Engineer: This site on a DUF3558 domain-containing protein mixes glycine-rich strands and hydrophobic patches with charged side chains, so a binder has to cover nonpolar surface without stranding polar groups away from water. Ours is a helical minibinder of 69 residues.

The target sequence is: MAGKRRIGAVLLALAACSSPGVPPSPWPADAVRDLLESDPAARTALLGTTGGPVYCGVDVLGGSADGRYAYVWADCGTFVRRDGVVEPGTGVSAPVRIDTTERTVELPGDGAAYAVGVRRLFPPELVDRLFQQDVTVDRTQAELLDRAVADLGGG

The starting binder is: DPPIQGEIQWLILMLQFFAESSSPENRKRFRRILKEAKEDLEEFKNQDPELHEEFVREIEPLIAKFEKN

Co-folded model of the target and the binder:
Amino acid sequence: MAGKRRIGAVLLALAACSSPGVPPSPWPADAVRDLLESDPAARTALLGTTGGPVYCGVDVLGGSADGRYAYVWADCGTFVRRDGVVEPGTGVSAPVRIDTTERTVELPGDGAAYAVGVRRLFPPELVDRLFQQDVTVDRTQAELLDRAVADLGGG
Amino acid sequence: DPPIQGEIQWLILMLQFFAESSSPENRKRFRRILKEAKEDLEEFKNQDPELHEEFVREIEPLIAKFEKN
């Protein structure tokens, strides 16, 4: 006889899993990626000064209710050709707020500044997800390397 | 200029990708990236010891997978 101990099931049934949704992003992932890869200020905010092309994978998390902000998780990196082989250079995996009106980019800092930054930059509905530091799907890195190999040659 | 915790996360993603490959190039990439990750982790250790421990726990199975190949 299945279900003779039902106490745990009652608690699971009472847990409300739905939370208020975050509005959709005003920009699709491709538009965010194009900005992050091409805009000098965005590239500096993400990676500092770089000498080569930047490649980003973007997972859209949502947007602000007024349509001004896009909230994403971005995996961005550079690649360098060394001894005929394209290798990963500097990179970052982080949550990013894009101001689509001003075309500016902000991300939280490190340690304690991360927690302060996440709460300042992102709506409360996203904060718990951002502290879990979910990453984009594992195939993003292969796609970024493939793009870099196509552009720089070698392999 | 990138936040160091974001750099460490990026390096872990690269270790995950390269740990699966037996090619000599990818094994060399894994070793170099692991060295960089350990240096960044040492720098980060006192900023957030709890997150530092989580990063270390994520890397350990990747090292084991790499060494099995």

Analyst: All structures and outcomes here are computational predictions about the interface, not measurements. Each design is compared with the parent sequence, meaning the best one so far, and every mutation is in the binder.

Engineer: Would E25F likely compromise the binder's hold on the target?

Analyst: Yes, the predicted loss is large. E25, in helix 2, only grazes target V85 and G155. With phenylalanine the binder cannot be placed reliably, and those faint contacts don't explain why.

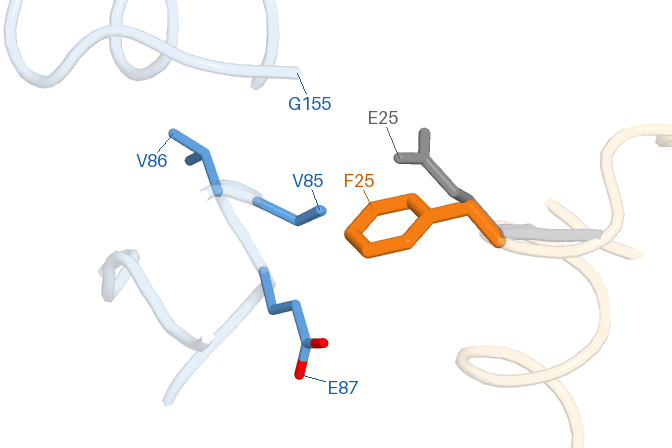
E25F is laid onto the parent's pose near target V85 and G155, with the old side chain gray, the new one orange and target residues blue. In every panel, a dashed line is a polar contact in that particular model; the text goes by what most predictions agree on, which may be fewer bonds.

Engineer: How does E7D with L13I fare against the parent sequence?

Analyst: Far worse, as modelled. In helix 1, E7 brushes target G91 and V92, while L13 rests on target Q141. The variant has no dependable docking. Both replacements favor helices less, which might contribute, but their effects can't be separated.

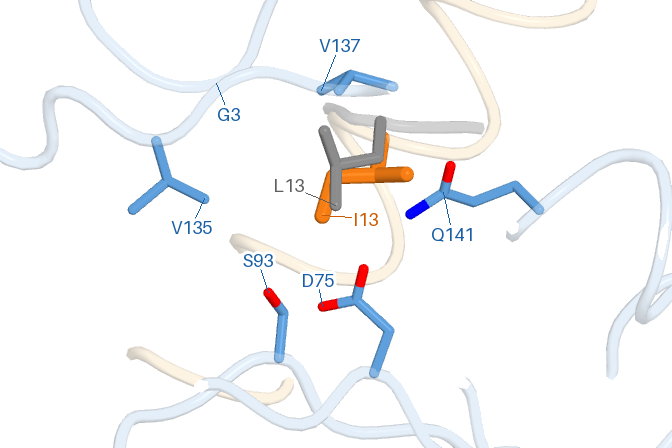
L13I is shown with target D75, S93, V135 and Q141.

Engineer: Where should P3F with F18W rank?

Analyst: Far below the parent sequence in predicted binding. P3, in the opening loop, lies against target L107 and G109, and F18 in helix 1 meets target P88. The larger rings may not fit, though the variant's placement is too uncertain to tell.

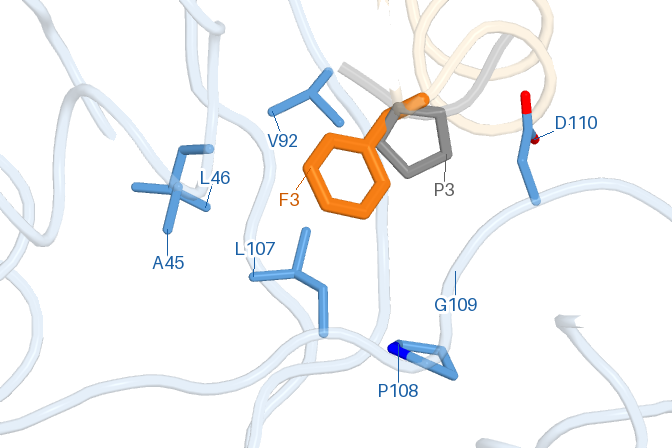
P3F is shown with target L46, L107 and G109.

Engineer: What is the net effect of W10Y with F17H?

Analyst: Essentially none is predicted, so the parent sequence stays. In helix 1, tyrosine keeps tryptophan's contacts with target C76, G77, G91 and V92 but loses D75 and L144. Histidine keeps target Q141 and A142 but loses L145. New contacts elsewhere, including binder M14 with target F79, may compensate for the smaller rings.

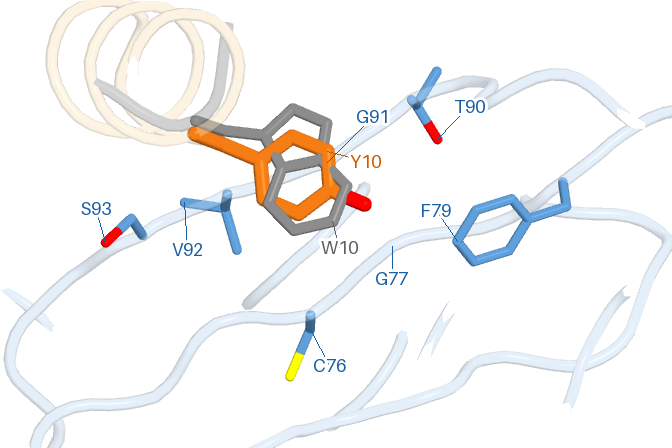
W10Y is shown with target C76, G77, G91 and V92.

Engineer: Good or bad for binding: K28R?

Analyst: Good, by prediction, and it is carried forward. K28 in helix 2 has no steady partner. Arginine forms salt bridges with target D83 and E87, hydrogen-bonds to the backbone of R82 and leans on V85. Its broad guanidinium group probably spans oxygens that lysine's single amine cannot engage together.

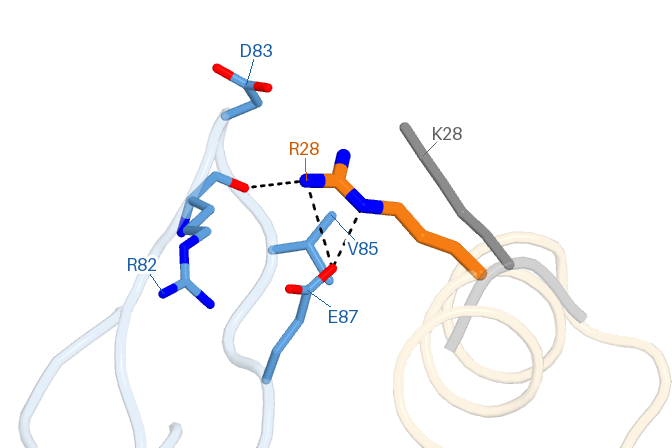
K28R is shown with target R82, D83, V85 and E87.

Engineer: Is P3H likely to weaken the hold?

Analyst: Yes, the expected weakening is severe. Proline sits against target L107 and G109, whereas the histidine variant finds no trustworthy bound arrangement. In this parent sequence, the loop may depend on proline's rigidity.

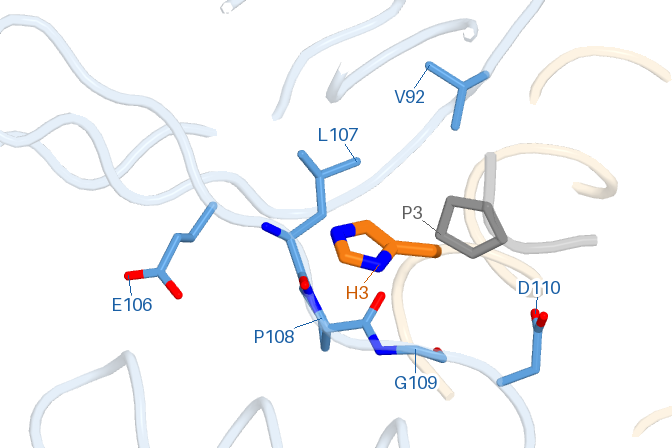
P3H is laid onto the parent's pose near target L107, G109 and D110.

Engineer: Briefly, how does W10I with Q16H fare?

Analyst: Far worse in the prediction. W10 covers the target strands around G77 and G91, reaching F79 and L144, while Q16, also in helix 1, touches target V135. The variant cannot be docked with confidence. Glycines leave room for a broad ring that isoleucine probably can't replace, though Q16H may share the blame.

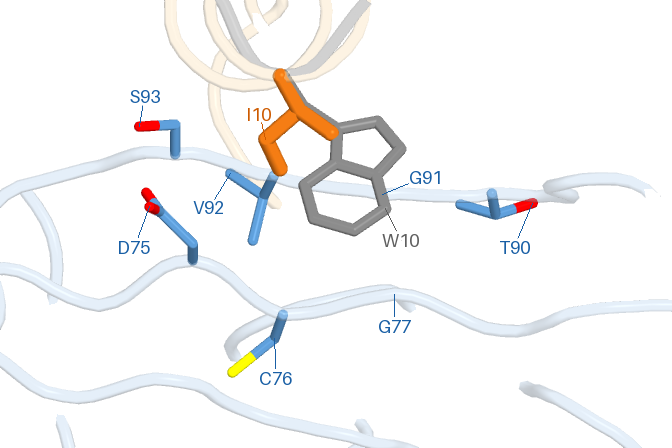
W10I is laid onto the parent's pose near target C76, G77, G91 and V92.

Engineer: How does a design with Q9R, I12V and R28K rank?

Analyst: About level in predicted binding, and it isn't kept. In helix 1, Q9 touches target V135, while arginine there meets target W73 and S93 and hydrogen-bonds to Q133. Binder position 12 has no steady contact either way. R28K gives up that position's salt bridges, so a gain at 9 may offset a loss at 28.

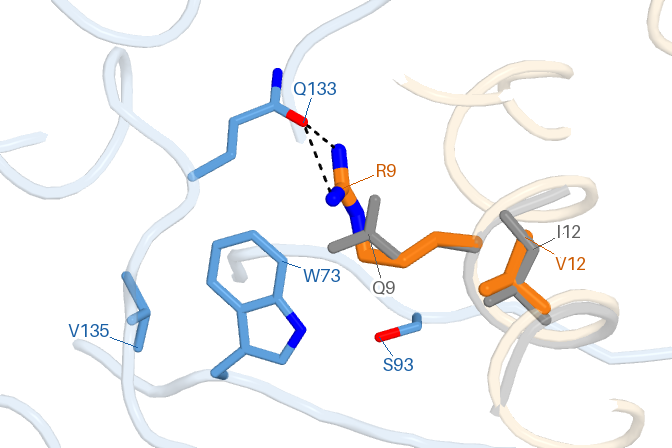
Q9R and I12V are shown with target W73, S93, Q133 and V135.

Engineer: What is the net result of D1Q with L13K?

Analyst: A predicted gain, making this the parent sequence. Lysine keeps leucine's contacts with target V135 and Q141, adding a salt bridge to D75 and a hydrogen bond to S93. Its hydrocarbon stem seems to stand in for leucine while its amine finds polar partners. Binder position 1 has no lasting contact before or after, so L13K is the likelier cause, though it isn't isolated.

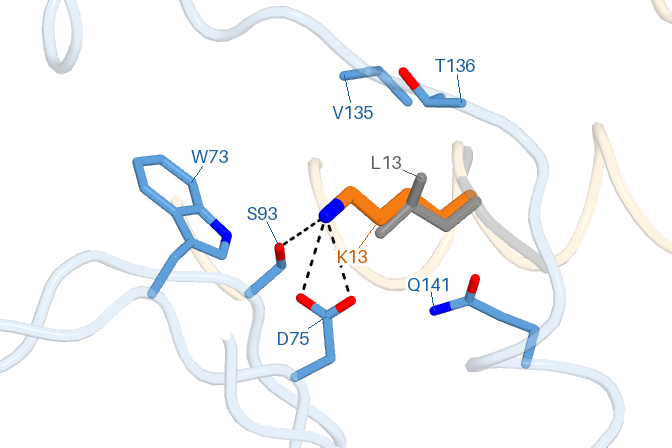
L13K is shown with target D75, S93, V135 and Q141.

Engineer: Is F17L with N46P good or bad for binding?

Analyst: Neither, as computed, so the parent sequence stands. Leucine meets target Q141 and A142 just as phenylalanine does, suggesting that the ring is dispensable. Position 46, in helix 2, stays off the interface. Some contacts lapse, including binder Q16 with target V137, without evident cost.

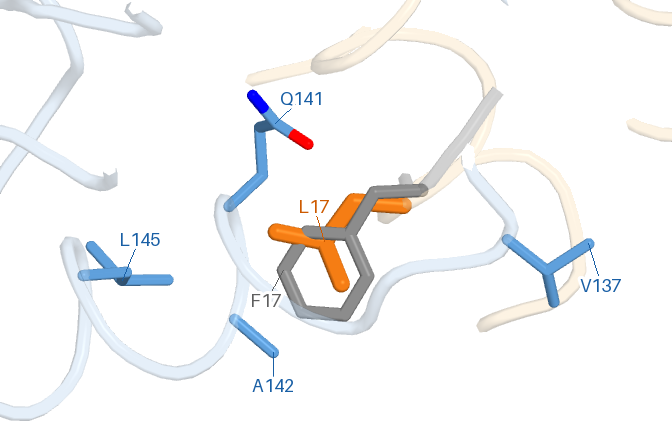
F17L is shown with target Q141, A142 and L145.

Engineer: Would I33W loosen the binder's grip?

Analyst: Yes, greatly, according to the prediction. Both side chains touch target P88 from helix 2. Elsewhere, binder M14 loses target F79 and binder E25 loses target V85, although other contacts form. The bulky indole may shift how the helices sit, but the contacts don't fully explain so large a drop.

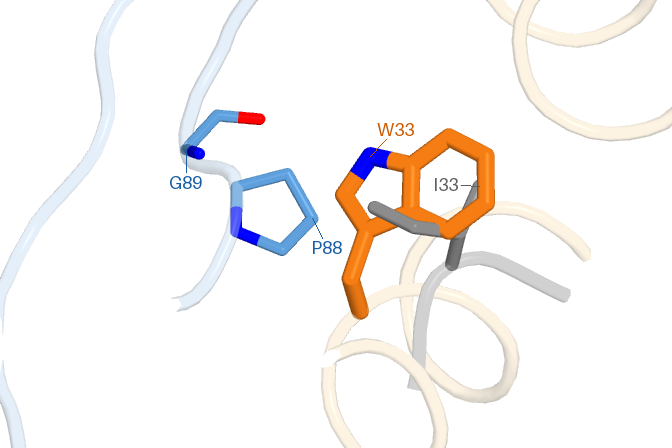
I33W is shown with target P88 and G89.

Engineer: How do P3H, F17L and I33T fare together?

Analyst: Better, as modelled, and all three are carried forward. Histidine keeps proline's contact with target L107, loses G109, adds L46 and hydrogen-bonds to the backbone of A45. Leucine retains target Q141 and A142, while threonine only skims target P88. Binder Q1 also gains a hydrogen bond to the backbone of target G91.

Engineer: How does that square with P3H on its own?

Analyst: Its effect appears to depend on context. The smaller side chains at 17 and 33, or the inherited D1Q and L13K, may let the loop settle differently. No single mutation can take the credit.

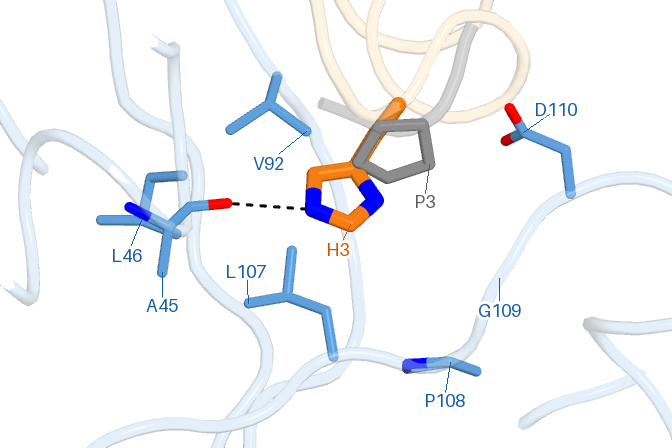
P3H is shown with target A45, L46 and L107.

Engineer: Where does Q5E with Q47N rank?

Analyst: Roughly level with the parent sequence by prediction, and it isn't adopted. In helix 1, glutamate preserves the hydrogen bonds to target D110 and G111, but loses Y114 and brings negative charge near D110. Those bonds, which involve backbone atoms, may explain the tolerance. Q47N, in helix 2, loses only glancing contact with the same target loop.

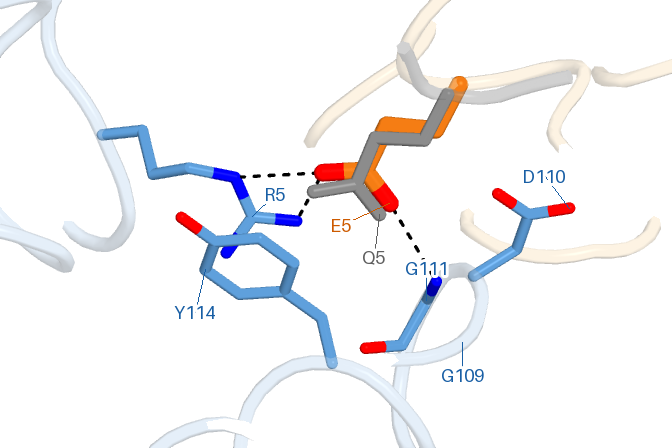
Q5E is shown with target D110, G111 and Y114.

Engineer: What is the net effect of L17Y, E25F and E58N?

Analyst: A predicted loss. Tyrosine keeps target Q141 and A142, phenylalanine keeps target V85 and adds G155, and asparagine in helix 3 drops a faint contact with target Q133. The cost may be indirect, since binder H3, Q5 and M14 lose packing against target L46, D110 and F79, respectively. E25F is a suspect, given its result alone.

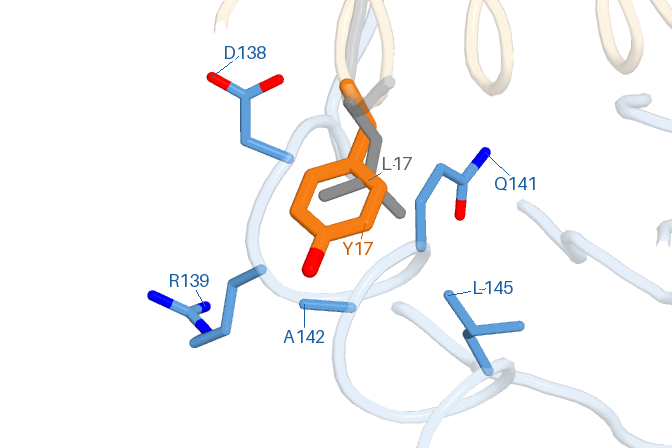
L17Y is shown with target Q141, A142 and L145.

Engineer: Good or bad: I4D, L17V and R29E?

Analyst: Bad for expected binding. Aspartate in helix 1 keeps the backbone hydrogen bond to target D110 but puts like charges together. Valine retains target Q141 and A142. In helix 2, R29 touches target V85 and L145 and hydrogen-bonds to the backbone of V86; glutamate trades all that for a place beside acidic E87. Binder R28 also loses its salt bridge to target D83. Repulsion is a plausible cause, though each mutation's share is unknown.

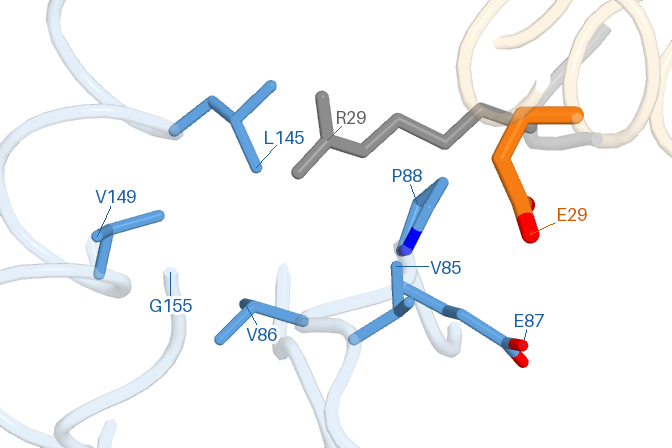
R29E is shown with target V85, V86, E87 and L145.

Engineer: Would F18Y, D48L and E58K compromise the hold?

Analyst: Yes, a weaker hold is predicted. Tyrosine still meets target P88, and binder loop position 48 swaps a faint contact with target G111 for one with D110. Lysine hydrogen-bonds to the backbone of target Q133, which glutamate only brushes. Meanwhile, binder Q1 loses its bond to target G91 and binder H3 loses target L46, which may outweigh that gain.

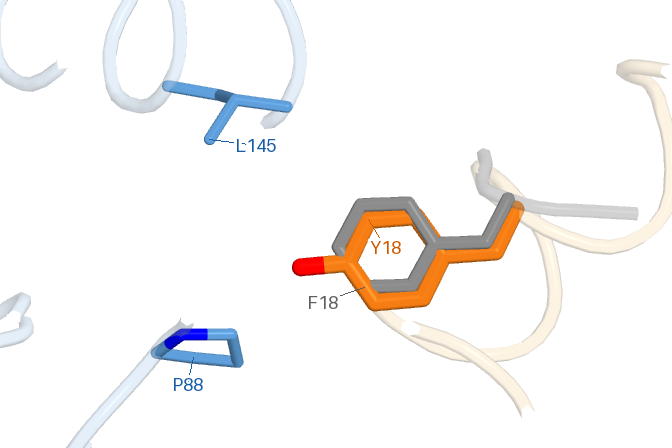
F18Y is shown with target P88 and L145.

Engineer: Which design is best overall?

Analyst: The one carrying D1Q, P3H, L13K, F17L, K28R and I33T. It is predicted to bind far better than the start, with a confidently modelled interface.

Its sequence is: QPHIQGEIQWLIKMLQLFAESSSPENRRRFRRTLKEAKEDLEEFKNQDPELHEEFVREIEPLIAKFEKN

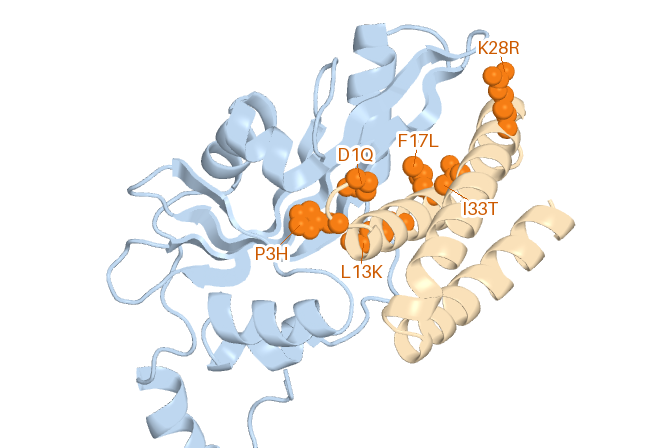
The whole final complex is shown with the target pale blue, the binder pale orange and side chains that differ from the start as orange spheres.

Engineer: What does this target want from a binder?

Analyst: The predictions favor an aromatic ring at binder position 10, over target G77 and G91, with nonpolar M14 and F18 against target P88. Binder positions 4 to 6 supply backbone hydrogen bonds to target D110 and S93. Around that core, they favor long, positively charged side chains: lysine at 13 for target D75, arginine at 28 for target D83 and E87, and arginine at 29 for the backbone of target V86. Leucine suffices at binder position 17, while histidine at 3 is favored only alongside other mutations.

The predictions argue against tryptophan at binder position 33 and phenylalanine at 25. Less certainly, because those mutations come in combinations, they also disfavor losing the ring at 10 and placing acids at 4 and 29, beside target D110 and E87.